# Mutating a nanobody against a DUF5615 protein

The target is a DUF5615 domain-containing protein from Halobacteria, possibly one domain of it: MRILCDQNVPAKYVAAFRDADGVTVATVEDELEHDTADAEIAAHAERNQWVVFTNDEDFFVAGGNHGLLLFDQIEDPQPGDIVQAAQQINEVYANPSEIVESIPGNWV

The starting binder is a nanobody: QVQLVETGGGSVQAGDSLTLSCAASERIDGFFIMGWYRQVPGKEREPVAALRLRDDRTNYADSVEGRFTISRDNAKNTMYLRMSSLKPEDTAVYYCAALVRVDERNLKGYWGQGTQVTVSS

The nanobody's CDR1, CDR2 and framework face a helical stretch of the target bearing acidic E57 and D58 and hydrophobic F60 and V61. CDR3 runs along the target's V100–S102 strand to the loop holding G105 and N106. Numbering is sequential along each chain and follows no antibody scheme.

None of these binders has been made or tested, so every structure and outcome is a prediction. Each round mutates the best design so far, and the mutations carry forward only if the variant outperforms it.

## Round 1: L107M and K108V

What happens when two CDR3 neighbours become methionine and valine?

Prediction: The modelled interface deteriorates sharply. Binder L107 originally lies against target S102 and hydrogen-bonds to it through its backbone, while K108 rests on target E101. The variant has no reliable placement, so its contacts cannot be read. Losing a positive charge beside a glutamate is one plausible cost.

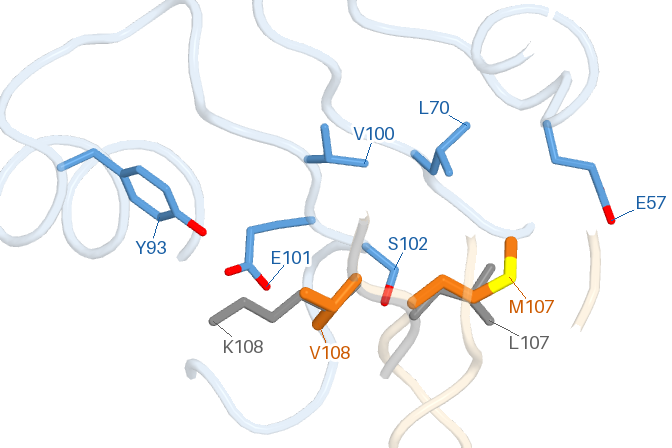
L107M and K108V, overlaid on the earlier pose near target V100, E101 and S102, with old side chains gray, new ones orange and target residues blue. The close-ups each come from a single predicted structure, whose polar contacts are dashed; the text counts only contacts that most of the models share.

## Round 2: R105D and N106F

How does CDR3 fare with an acid and an aromatic ring?

Prediction: The variant underperforms badly in silico. Binder R105 and N106 had hydrogen-bonded to the target's G105–N106 loop. Now the nanobody binds in a different pose, with the D105 backbone bonding to target W107 and F106 against target V92, Y93 and W107. These contacts apparently cannot replace the polar network.

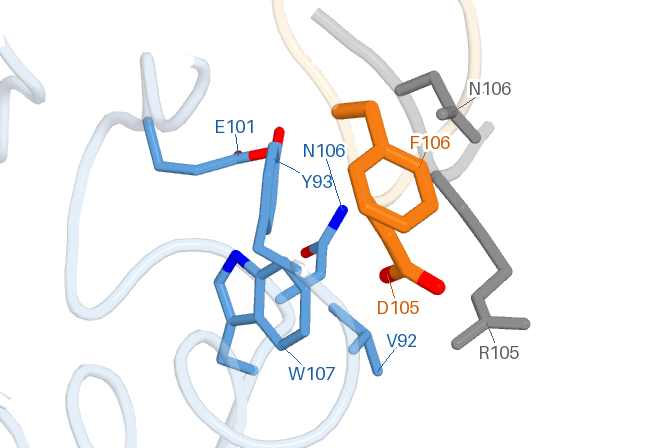
R105D and N106F near target V92, Y93 and W107, with the old binder overlaid on the new pose.

## Round 3: R52T and A98L

What about a shorter side chain in CDR2 and a longer one in CDR3?

Prediction: The pair is predicted to be deleterious. Binder R52 forms a salt bridge with target D58, which threonine hardly reaches. Position 98 only grazes target F60, as either alanine or leucine. Binder P47 gains contact with target G63, but this probably does too little to offset the lost CDR2 contact.

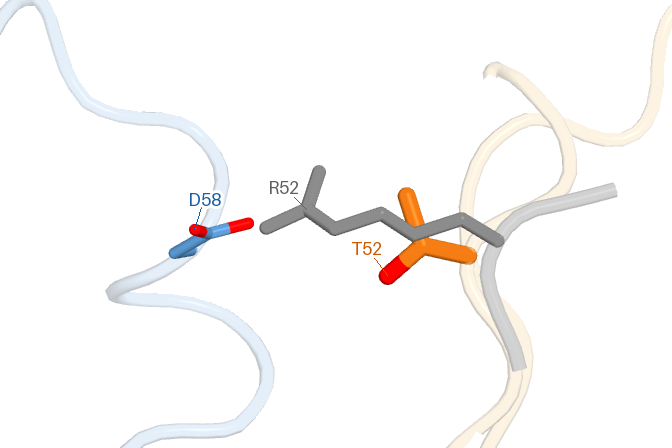
R52T beside target D58.

## Round 4: F32S and K108T

Do small hydroxyl side chains suit these CDR1 and CDR3 positions?

Prediction: Together they are predicted to be very harmful. Binder S32 hydrogen-bonds to target E57, where phenylalanine simply rested, but T108 only brushes target V100 and E101. Binder P47 and L107 pick up contacts with target G63 and E57, respectively. As in round 1, removing the lysine beside E101 is a suspect, though it never changes alone.

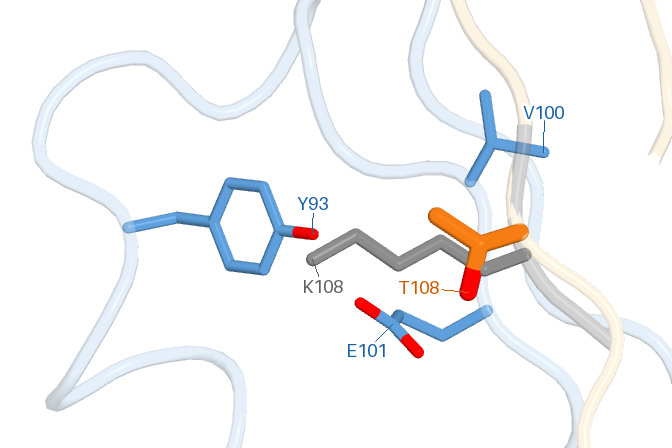
K108T near target Y93, V100 and E101.

## Round 5: R52P and N106I

Can two polar contact residues become nonpolar?

Prediction: The variant falls far behind in silico, and no dependable pose emerges. Proline cannot reproduce binder R52's salt bridge to target D58, and it constrains the CDR2 backbone. Isoleucine lacks the amide with which binder N106 can hydrogen-bond to target N106. Either change could be responsible.

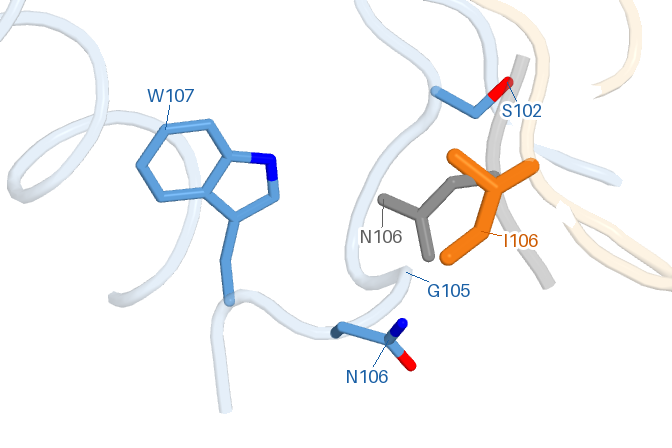
N106I beside target S102, G105, N106 and W107.

## Round 6: A50G and L107V

What does trimming two hydrophobic side chains do?

Prediction: The modelled interface deteriorates severely, leaving the binder's position uncertain. Binder A50 had touched target V61, and glycine removes that methyl group while loosening the backbone. Valine at binder 107 is shorter than leucine and branches closer to the backbone, which might disturb the pairing with target S102.

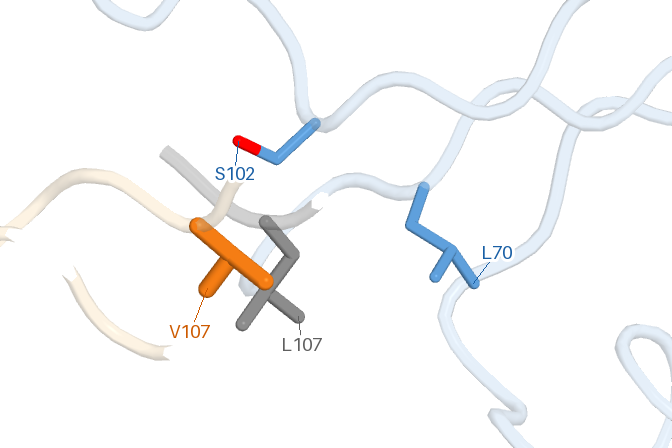
L107V near target L70 and S102.

## Round 7: F32P and D103N

How do a CDR1 proline and a CDR3 amide affect the design?

Prediction: The pair is predicted to be beneficial and becomes the best design so far. Binder P32 has only a glancing contact with target E57, and N103 gives up the aspartate's hydrogen bond to target N106. Binder P47 gains contact with target G63, but it did so in rounds 3 and 4 too. The contacts do not explain the gain, although shedding a negative charge may suit this acidic target.

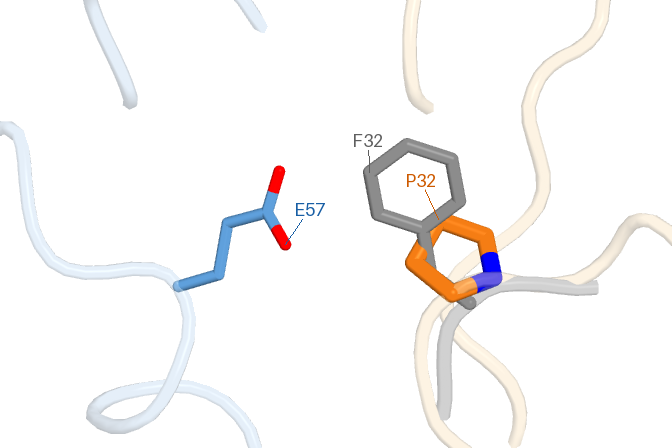
F32P beside target E57.

## Round 8: G30N and P32R

What follows from putting asparagine and arginine into CDR1?

Prediction: The modelled interface improves, and both mutations carry forward. Binder R32 forms a salt bridge with target E57, which proline scarcely met, and framework R45 settles against target G64. Binder position 30 has no lasting target contact before or after. The charge pair is the likelier explanation, though an effect of N30 on loop shape remains possible.

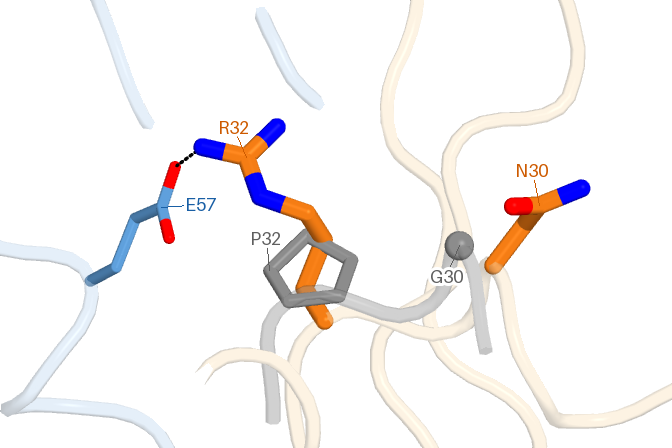
G30N and P32R, with target E57.

## Round 9: R52F and N106D

What if CDR2 takes an aromatic ring and CDR3 an acid?

Prediction: The combination is predicted to be neutral, so it is not kept. Binder F52 trades the salt bridge for packing against target D58 and V61. Binder D106 retains the hydrogen bonds to target N106 but loses contact with target G105. Elsewhere, binder R105's backbone bonds to target S102, and R45 leaves target G64. Packing may substitute for charge at 52, and aspartate preserves bonding that phenylalanine and isoleucine side chains cannot offer at 106.

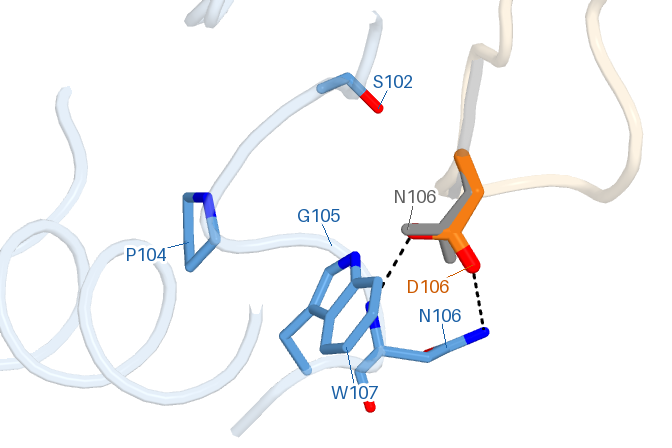
N106D beside target S102, P104, G105 and N106.

## Round 10: R57K and L99A

How does the design respond to a CDR2 charge-preserving swap and a smaller CDR3 residue?

Prediction: It underperforms by a wide margin in silico, with no trustworthy pose. Binder R57 had a salt bridge to target D58, which lysine could in principle keep. Binder L99 had nestled among target E57, F60 and L70. Alanine would leave much of that space empty, making it the stronger suspect.

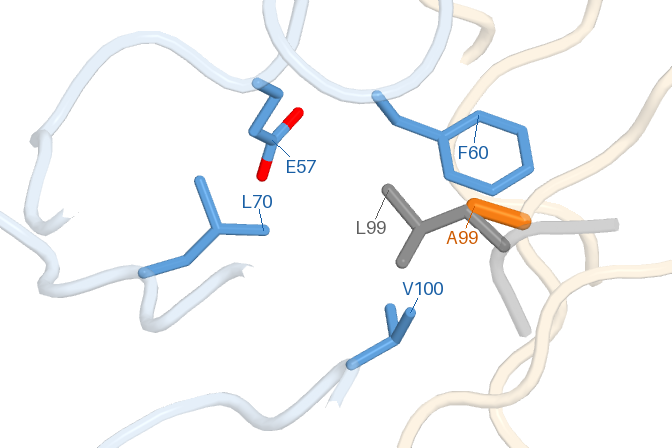
L99A among target E57, F60, L70 and V100.

## Round 11: I33L and G109L

Does leucine fit at these CDR1 and CDR3 positions?

Prediction: The two are predicted to be strongly deleterious, and the complex cannot be placed with confidence. Binder I33 had covered target E57, F60 and V61, and leucine branches differently. Binder G109 had paired backbone to backbone with target V100, where an added side chain could crowd the strand.

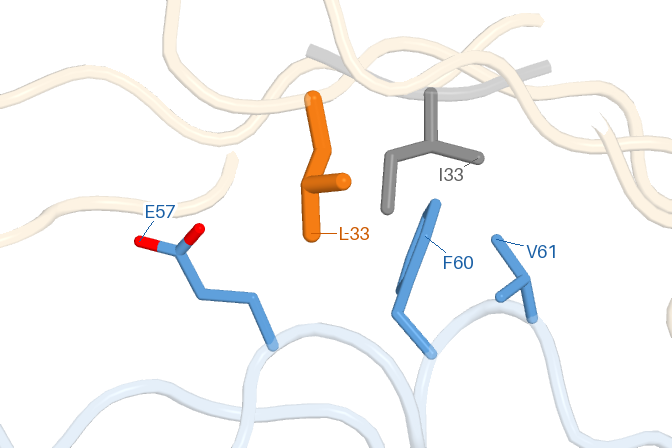
I33L beside target E57, F60 and V61.

## Round 12: R105S and L107F

What happens when one CDR3 side chain shrinks and another grows?

Prediction: The modelled interface deteriorates greatly. Binder S105 loses arginine's bond to the target G105 backbone but bonds to target S102 and N106. Binder F107 keeps leucine's S102 contacts and loses the one with target E57. In the framework, Y37 gains a bond to target V61 and R45 leaves target G64. So much survives that the contacts hardly account for the size of the drop.

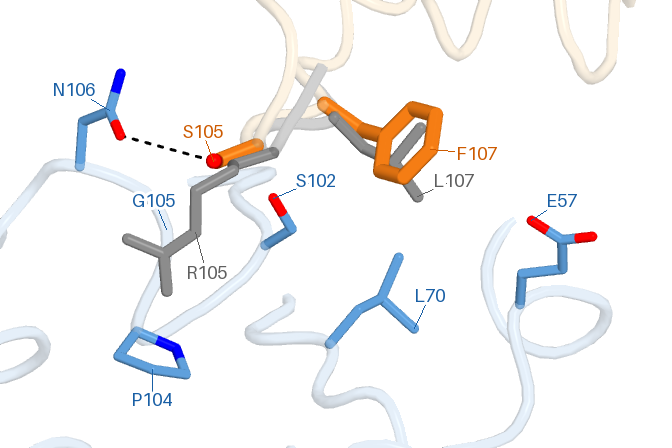
R105S and L107F near target E57, S102, G105 and N106.

## Round 13: R32Y and G109Y

How does a tyrosine in each of CDR1 and CDR3 fare?

Prediction: The pair is predicted to be highly harmful. Binder Y32 meets target D56 instead of bridging to E57. Binder Y109 lies against target L68 and V100 but loses the backbone bond to V100. The pose shifts, so binder R52 loses its salt bridge to target D58 while R54 finds one with target D72. As in round 11, bulk at 109 may be hard to accommodate.

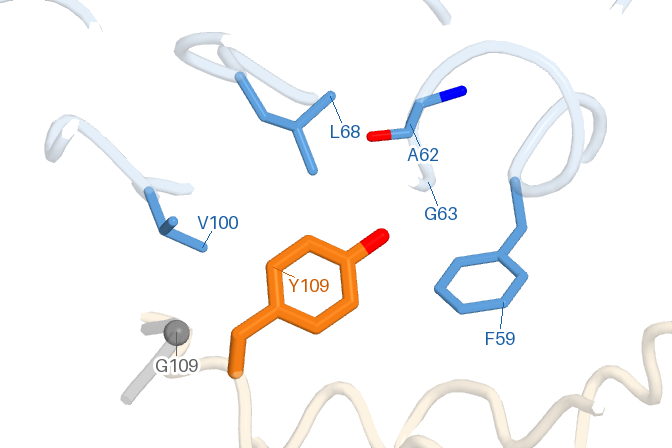
G109Y near target F59, L68 and V100.

## Round 14: R52K and A97I

What about lysine in CDR2 and a larger hydrophobic residue at the base of CDR3?

Prediction: The variant outperforms in silico and becomes the best design so far. Binder K52 preserves the salt bridge with target D58. Binder I97 touches target F60 as alanine did, and may fill the space beside the ring better. Framework Y37 gains a hydrogen bond to the target G63 backbone, while R45 loses its packing against target G64. Neither mutation can be credited alone.

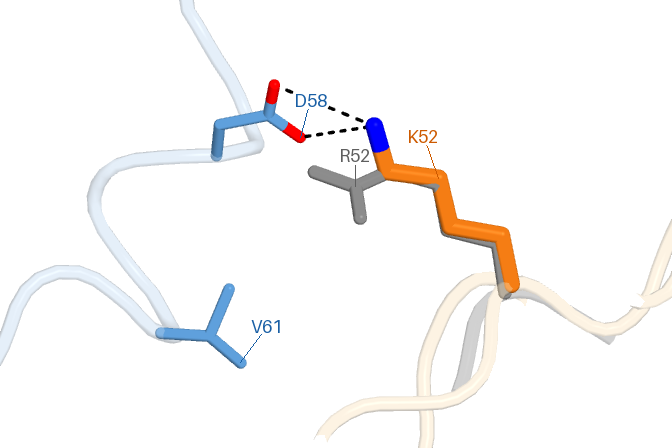
R52K beside target D58 and V61.

## Round 15: I33V and R105K

How do two conservative substitutions affect the interface?

Prediction: They are predicted to be deleterious. Binder V33 still touches target F60 but no longer reaches E57. Binder K105 stays against the target's G105–N106 loop without arginine's hydrogen bond to the G105 backbone. A salt bridge between binder K108 and target E101 also disappears. Positive charge alone may not be enough at 105.

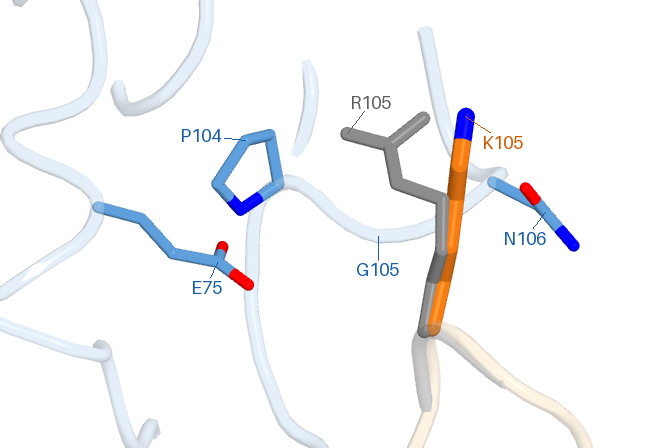
R105K near target E75, P104, G105 and N106.

## Round 16: L99N and Y110D

Can CDR3 take an amide and an acid at these positions?

Prediction: The modelled interface deteriorates drastically, and no convincing pose remains. Asparagine is close to binder L99 in size, but its polarity is a poor match for target F60 and L70. Binder Y110 only skimmed target F60, yet aspartate there could disturb the loop or add unwelcome negative charge.

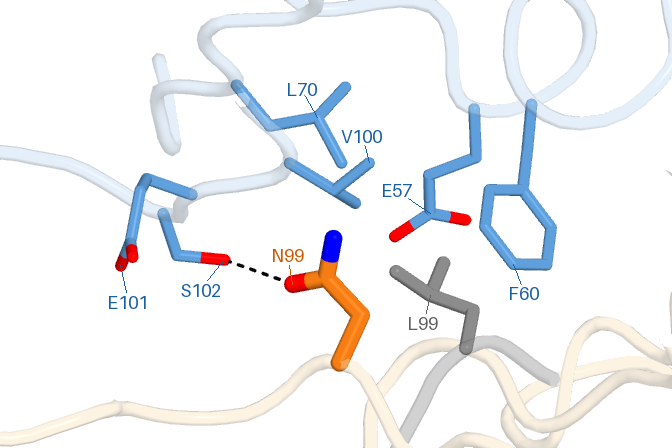
L99N among target E57, F60, L70 and V100.

## Round 17: R105S and Y110G

What does removing two large CDR3 side chains do?

Prediction: The variant underperforms heavily in silico. Binder S105 again exchanges the bond to the target G105 backbone for one to target N106. Binder position 110 remains marginal to target F60. Binder R45 loses its backbone bond to target G64, and binder N106 its bond to the target N106 side chain. Every replacement of R105 has accompanied a decline, suggesting that the arginine matters.

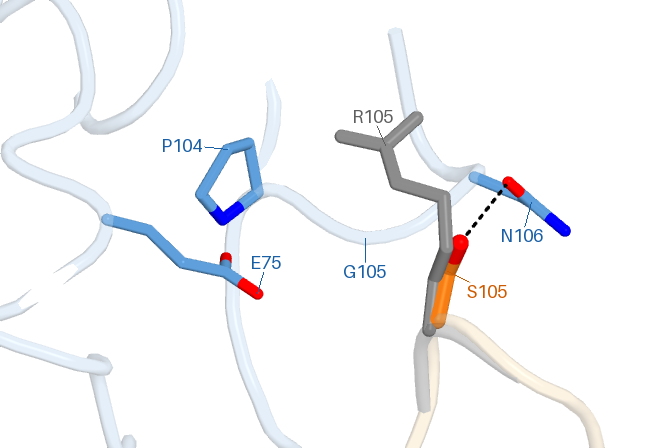
R105S near target E75, P104, G105 and N106.

## Round 18: R32Y and I33V

How do tyrosine and valine fare side by side in CDR1?

Prediction: The pair is predicted to be very harmful. Binder Y32 rests on target E57 without a salt bridge, and both V33 and L99 lose touch with that glutamate. Binder R105 gains a backbone bond to target S102. The drop exceeds that of round 15, which also includes I33V, consistent with a useful role for R32.

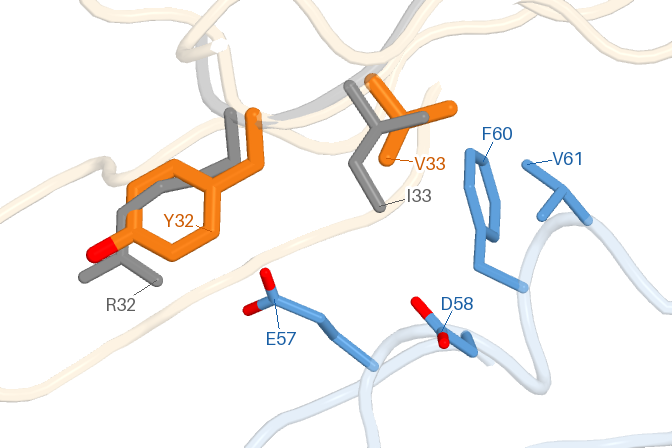
R32Y and I33V beside target E57, D58, F60 and V61.

## Round 19: L99G and N103D

What happens with glycine at CDR3 position 99 and the original aspartate at 103?

Prediction: The modelled interface deteriorates steeply, with no well-defined pose. Binder N103 had only slight contact with target N106, and aspartate there allowed a defined complex in the starting design. That points to L99G, which removes the side chain lying against target E57, F60 and L70.

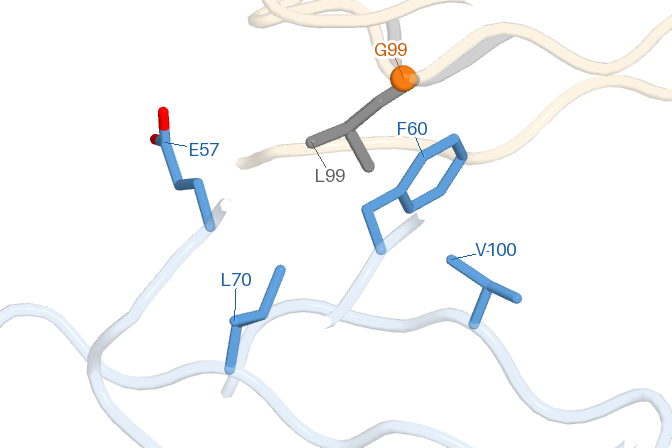
L99G among target E57, F60, L70 and V100.

## The best design

The round 14 design is the best overall. It carries G30N, F32R, R52K, A97I and D103N, has a confidently modelled interface, and far outperforms the start in silico.

Its sequence is: QVQLVETGGGSVQAGDSLTLSCAASERIDNFRIMGWYRQVPGKEREPVAALKLRDDRTNYADSVEGRFTISRDNAKNTMYLRMSSLKPEDTAVYYCIALVRVNERNLKGYWGQGTQVTVSS

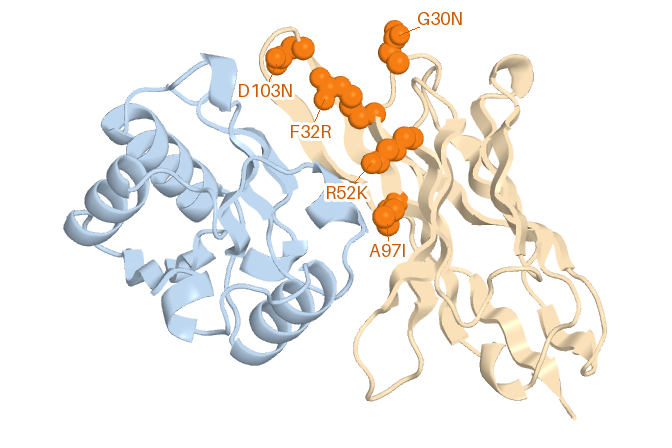
The final complex, with the target pale blue, the binder pale orange and side chains that differ from the start shown as orange spheres.

## What this target wants from a binder

The predictions favor hydrophobic cover for target F60, supplied by binder I33, I97 and L99, with A50 against target V61. Leucine at 99 looks especially important, since every smaller or polar replacement accompanies the loss of a reliable pose.

Around that patch, they favor positive side chains facing the target's acids: binder R32 for E57, K52 for D58 and K108 for E101. Position 52 seems to have some latitude, as phenylalanine there is part of a neutral variant.

In CDR3, they favor binder L107 and G109 pairing with the backbone of target S102 and V100. The target's G105–N106 loop is best met by arginine at binder 105 and a small hydrogen-bonding residue at 106. The framework contributes too, with Y37, R45 and P47 along the target's F60–N65 stretch and E44 bridging to target R47.

The changes to avoid are shrinking 33 or 99, adding bulk at 109, making 106 hydrophobic, and replacing R32, R105, L107, K108 or Y110. Because every mutation is tried with a partner, these preferences are inferred from computed pairs.